# Substitutions in a nanobody designed against a nitrogenase-associated protein

The target is a nitrogenase-associated protein from Gammaproteobacteria.

Target sequence: MTDLVFYEKPGCIGNKQQKAILRRLGVSLEVRDILSENWTAESLRSFFGNKAVPAWFNESAPQVKSGEINTDHLNETEALRLMVDQPILIKRPLMIYQSLKQSGFTVGPVLDYLGVNLNDGQKVETCPMSDQPCETVP

Starting nanobody, numbered sequentially: QWQLVESGGGLVQAGGSLRLSCTASGFAVSKHPMGWYRQTAGNEREWVAFIYVGGTTNYADSVKGRFTISRDNAKNTVYLQMNSLKPEDTAVYYCAAFDSRTITFSWGQGTPVTVSS

This is the structural model for those sequences.
Amino acid sequence: MTDLVFYEKPGCIGNKQQKAILRRLGVSLEVRDILSENWTAESLRSFFGNKAVPAWFNESAPQVKSGEINTDHLNETEALRLMVDQPILIKRPLMIYQSLKQSGFTVGPVLDYLGVNLNDGQKVETCPMSDQPCETVP
Amino acid sequence: QWQLVESGGGLVQAGGSLRLSCTASGFAVSKHPMGWYRQTAGNEREWVAFIYVGGTTNYADSVKGRFTISRDNAKNTVYLQMNSLKPEDTAVYYCAAFDSRTITFSWGQGTPVTVSS
């Protein structure tokens, strides 16, 4: 059985909803705590692909919202050093599946491989925790 | 409009094999996660197998090694090859497609499978 490695912030409601969607699709998850991982610049870099540096950041992190960190002015080396020091800055979730890696629960290699095409801000209102399939409209 | 039509169900003796087919219209099976569920009277539908867009498959523990999901994109069809069937596999089998627009499944009407001892 091939697991999807899912790096979360424990207790995050968004990450809980994202896991529920994946589990309904029969995906087995290996859940890890993003804040407890021993990150290096090398181990982090591969999750970001060809995204511009500002897109690597958790926009909700206090340091980003306050402007203390201005992501528009960072090069890759600076961004990765900050994230190694402060993993809360990393855009969650980080996912590994089938050797593909991605940051964020948006368009990316992992979700494209699964066939999950969610828009930003899309509300999940169906049965994420149910064993029963949700009925479709006839 | 998404439509799914299952076929291939029937009566088979324990140890036998069946191949179920699910032909889709209104969308391409290559672009969405596709799967099979099954249901017995009085119980919730039980997940059986999925095939993802990238081609990886996954199975419930109860069917691993006996069932194989596959797809034929040219025919817009998904298959469930069921080998070494047991009476416990008796159920109505449903094809499922994941619709990312609504975060729900679309279902076929089901095809009954009976495995006699």

All structures and outcomes described here are computational predictions, not measurements.

## Tyr52Lys

Tyr52, in CDR2 of the nanobody, hydrogen-bonds to the backbone of target Leu25 and Gly26 and rests against target Leu25, Val27 and Leu114. With lysine here, the variant is far inferior by the score to its parent sequence, the starting nanobody. It cannot be placed reliably on the target, probably because a flexible, charged chain replaces neither the ring nor its hydroxyl.

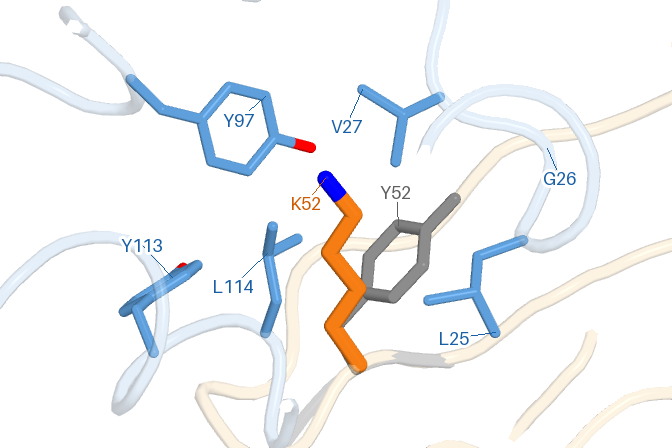
Tyr52Lys overlaid on the parent's pose, with the old side chain gray, the new one orange, and target Leu25, Gly26, Val27 and Leu114 among the residues in blue. In every panel, a dashed line is a polar contact in that particular model; the discussion ignores those that don't recur across predictions.

## Ser106Thr

Ser106 in CDR3 has no consistent contact with the target. Substituting threonine leaves the score essentially unchanged, and the parent sequence is kept. Threonine forms no lasting contact either, so its extra methyl group presumably has little to act on.

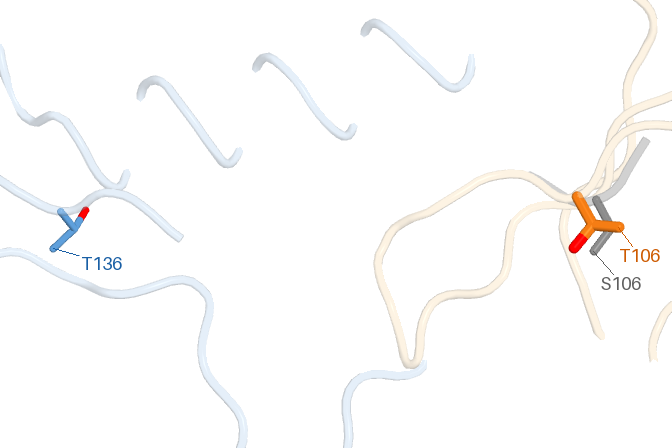
Ser106Thr, shown with target Thr136.

## Tyr52Trp

Tryptophan replaces the CDR2 tyrosine that bridges target Leu25, Gly26, Val27 and Leu114. The modelled interface deteriorates sharply, and no dependable binding mode emerges. Since lysine also fails, the site appears to need tyrosine's particular size and hydroxyl, and aromatic character alone is insufficient.

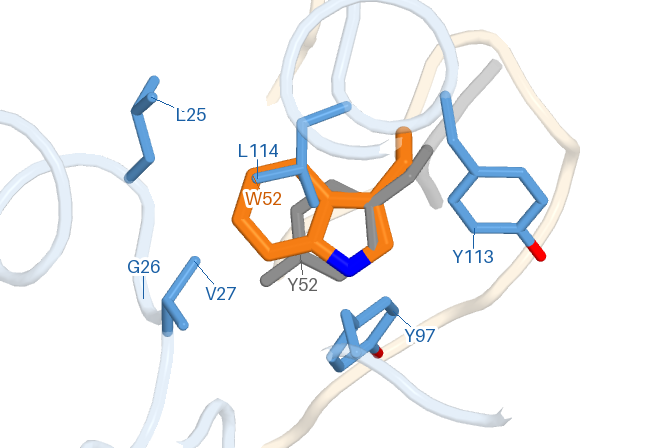
Tyr52Trp, with target Leu25, Gly26, Val27 and Leu114.

## Phe98Ile

Phe98 in CDR3 lies against target Leu25 and Val116. The isoleucine variant is markedly inferior by the score, and its position on the target is uncertain. Although hydrophobic, the shorter, β-branched side chain may be unable to fill the space occupied by the ring.

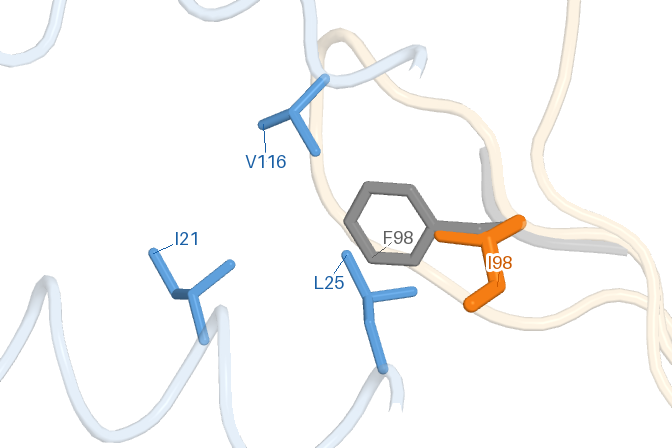
Phe98Ile overlaid on the parent's pose, with target Ile21, Leu25 and Val116.

## Phe105Leu

Phe105 in CDR3 contacts Arg24 and Leu25 on a target helix. With leucine, the variant scores about level with the parent sequence and is not adopted. Leucine only grazes these two residues, while nanobody Thr56 switches its hydrogen bond from target Tyr113 to Tyr97. Close packing at position 105 seems to contribute little.

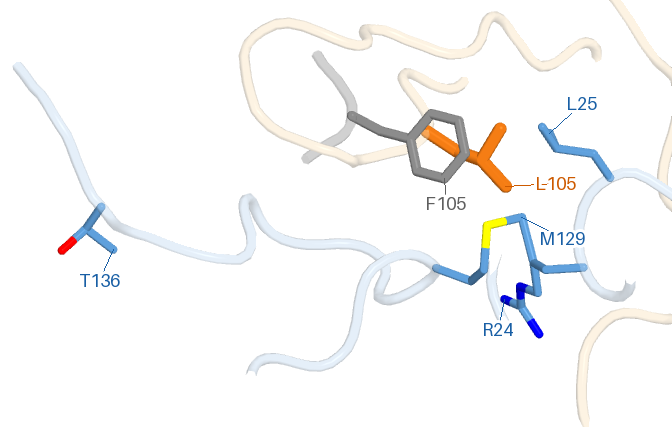
Phe105Leu, with target Arg24, Leu25, Met129 and Thr136.

## Phe98Thr

This substitution puts threonine in place of the CDR3 ring that meets target Leu25 and Val116. The result is far inferior by the score, with no reliably predicted arrangement of the complex. Threonine and isoleucine differ in polarity but fare alike, which points to loss of the large, flat side chain as the likely cause.

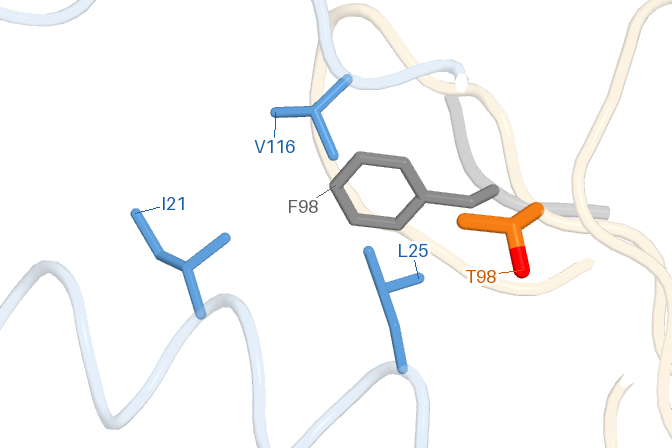
Phe98Thr, with target Ile21, Leu25 and Val116.

## Asn58Ser

Asn58 in CDR2 forms a hydrogen bond to the backbone of target Gly26. The modelled interface improves with serine, and this variant becomes the parent sequence. Serine bonds to the same backbone, so the contacts do not explain the gain. A shorter polar side chain may simply fit more easily beside this target loop.

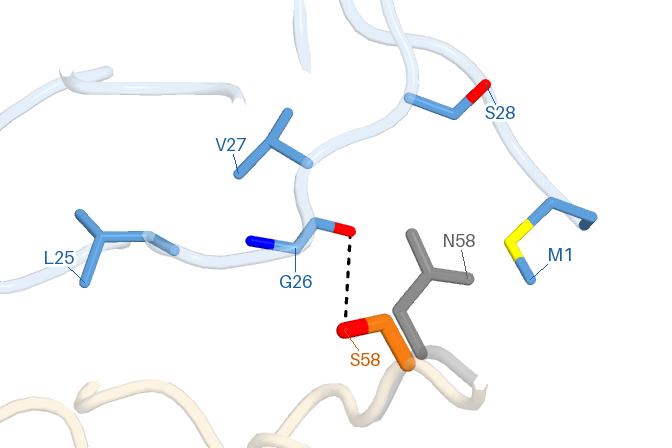
Asn58Ser, with target Met1, Leu25, Gly26, Val27 and Ser28.

## Ile103Val

In the new parent sequence, Ile103 of CDR3 touches target Ile21 and Leu118. Shortening it to valine makes no appreciable difference to the score, and isoleucine stays. Valine reaches only target Ile21, while nanobody Phe98 gains contact with target Val116, possibly offsetting the loss.

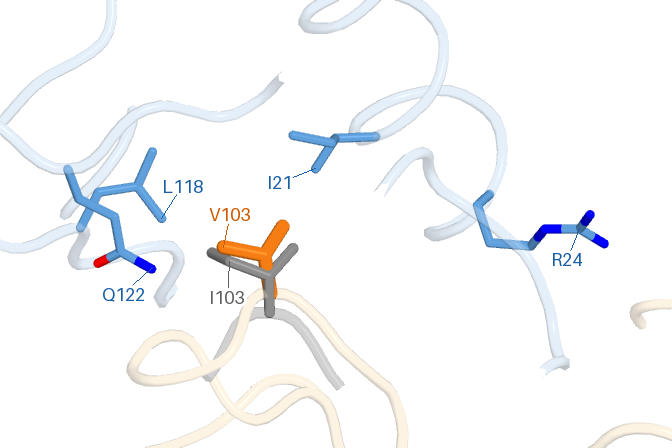
Ile103Val, with target Ile21, Arg24, Leu118 and Gln122.

## Thr56Ala

Thr56 in CDR2 sits against target Tyr113. The alanine variant is superior by the score, making Thr56Ala + Asn58Ser the parent sequence. Ala56 contacts target Gln98 and Tyr113, and its backbone hydrogen-bonds to the latter. Elsewhere, hydrogen bonds are lost between nanobody Tyr52 and the target Gly26 backbone, and between the nanobody Arg101 backbone and target Gln122. A small side chain plausibly lets the CDR2 backbone settle against the target, outweighing these losses.

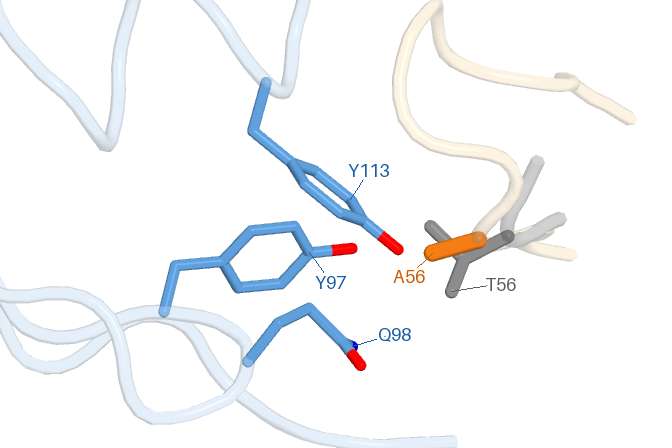
Thr56Ala, with target Tyr97, Gln98 and Tyr113.

## Thr104Glu

Thr104 in CDR3 makes only glancing contact with target Arg24. With glutamate, the modelled interface neither improves nor deteriorates appreciably, and the parent sequence is retained. Glu104 forms a salt bridge with that arginine, and hydrogen bonds appear from nanobody Ser100 to the target Gly115 backbone and from the nanobody Arg101 backbone to target Gln122. The cost of stripping water from the charged groups may cancel the benefit.

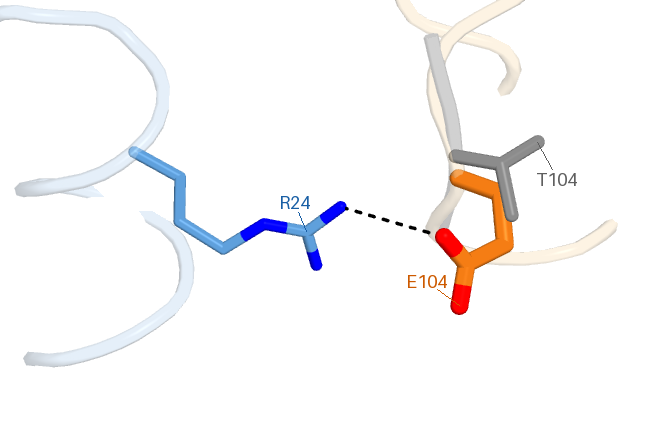
Thr104Glu, with target Arg24.

## Ser58Gln

Ser58 of CDR2 lies against target Met1 in the current parent sequence. When it becomes glutamine, the modelled interface deteriorates. Gln58 hydrogen-bonds to the backbone of target Thr2 instead. Serine outranks both asparagine and glutamine, suggesting that compactness matters more here than the reach of an amide.

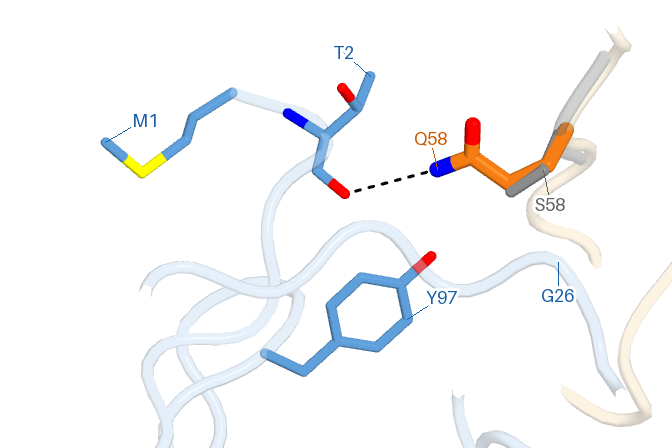
Ser58Gln, with target Met1, Thr2, Gly26 and Tyr97.

## Ala56His

Ala56 in CDR2 touches target Gln98 and Tyr113 and bonds to the latter through its backbone. Histidine at this position is inferior by the score. It keeps those interactions and adds contact with target Tyr97 and a hydrogen bond to target Gln98, so the contacts alone do not account for the decline. As with threonine, the extra bulk may hinder the seating of the loop.

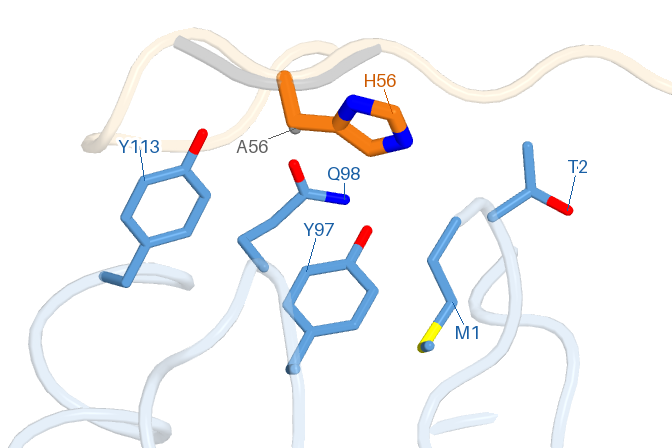
Ala56His, with target Tyr97, Gln98 and Tyr113.

## Gly54Asp

Gly54 in CDR2 uses its backbone to hydrogen-bond with target Tyr113, including that residue's main chain. Aspartate causes a severe deterioration of the modelled interface, and the prediction no longer settles on a credible complex. So close an approach may leave no room for a side chain, or may require backbone angles that favor glycine.

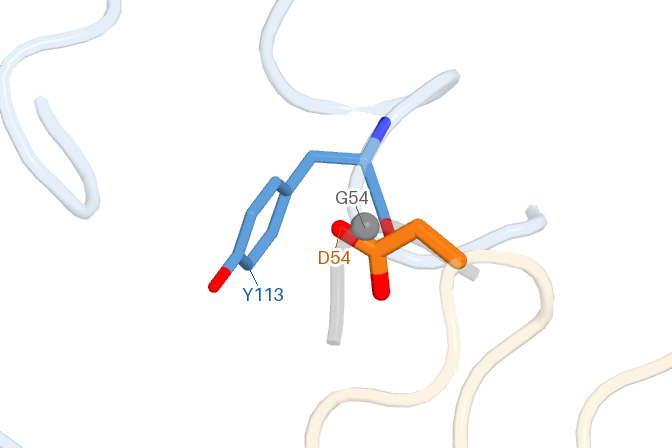
Gly54Asp, with target Tyr113.

## Phe105Leu in the Thr56Ala + Asn58Ser background

Leucine again replaces nanobody Phe105, which still contacts target Arg24 and Leu25. The score is comparable to that of the parent sequence, which is kept. Leucine merely brushes both residues, while nanobody Ser100 gains a hydrogen bond to the target Gly115 backbone and loses contact with target Val116. The ring thus appears dispensable in both backgrounds.

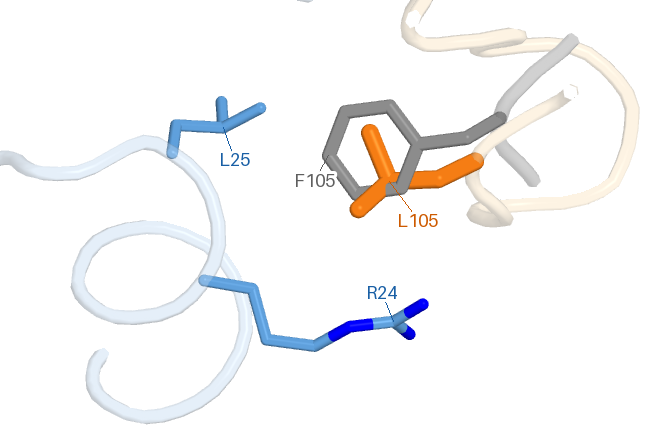
Phe105Leu, with target Arg24 and Leu25.

## Pro33Ile

Pro33 in CDR1 rests on target Leu25 and Gly115. Isoleucine improves the modelled interface and is carried into the parent sequence. It preserves both contacts and also reaches target Leu114, probably covering this hydrophobic patch more fully.

Neighboring contacts shift as well. Nanobody Phe50 now meets target Gly26, and nanobody Tyr52 regains its hydrogen bond to that residue's backbone while exchanging packing against target Leu25 for Met1. Nanobody Tyr37 loses its hydrogen bond to the target Arg24 backbone, and nanobody Ala56 no longer touches target Gln98.

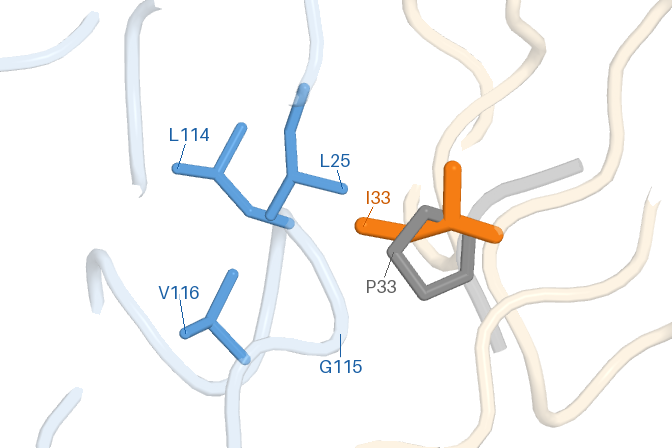
Pro33Ile, with target Leu25, Leu114, Gly115 and Val116.

## Gly54Ile

Isoleucine replaces the CDR2 glycine whose backbone bonds to target Tyr113. By the score, this variant is greatly inferior, and its placement on the target is unresolved. A hydrophobic side chain is tolerated no better than a charged one, which suggests a constraint of space or backbone conformation.

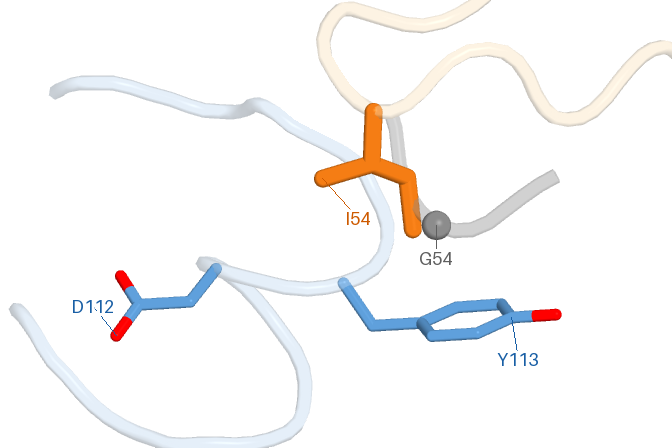
Gly54Ile, with target Asp112 and Tyr113.

## Pro33Ile + Thr56Ala + Asn58Ser

The best design of the series carries these three substitutions. It is far superior by the score to the starting nanobody, and its interface is predicted with confidence.

Final sequence: QWQLVESGGGLVQAGGSLRLSCTASGFAVSKHIMGWYRQTAGNEREWVAFIYVGGATSYADSVKGRFTISRDNAKNTVYLQMNSLKPEDTAVYYCAAFDSRTITFSWGQGTPVTVSS

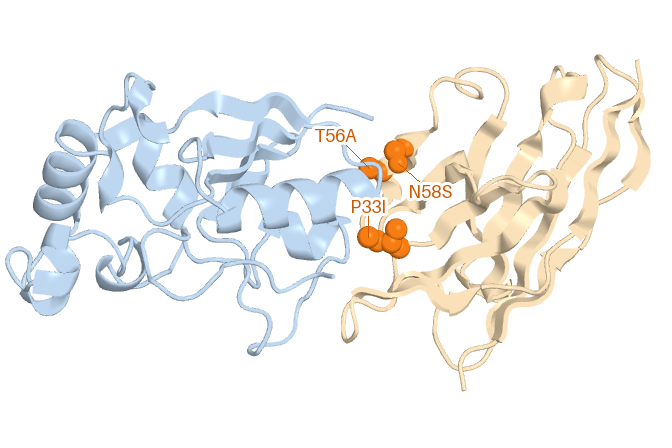
The final complex, with the target pale blue, the nanobody pale orange and the side chains of Pro33Ile + Thr56Ala + Asn58Ser as orange spheres.

The predictions favor a binder that covers the hydrophobic surface around target Leu25 and Leu114 and hydrogen-bonds to the nearby backbone. On the nanobody, this calls for the ring and hydroxyl of Tyr52, the large aromatic side chain of Phe98, and glycine at position 54, whose backbone joins that of Val53 in bonding to target Tyr113. Around this core, the models prefer hydrophobic isoleucine at position 33 and small residues at 56 and 58, namely alanine and serine. Nanobody Trp47, Phe50 and Ser100 also contact the target but, like Val53, are not varied.

Nanobody positions 103 to 106 tolerate the substitutions tried without benefiting, even from a new salt bridge. The predictions argue against lysine or tryptophan at 52, smaller β-branched residues at 98, adding a side chain at 54, and bulkier residues at 56 or 58, even when these offer a new hydrogen bond.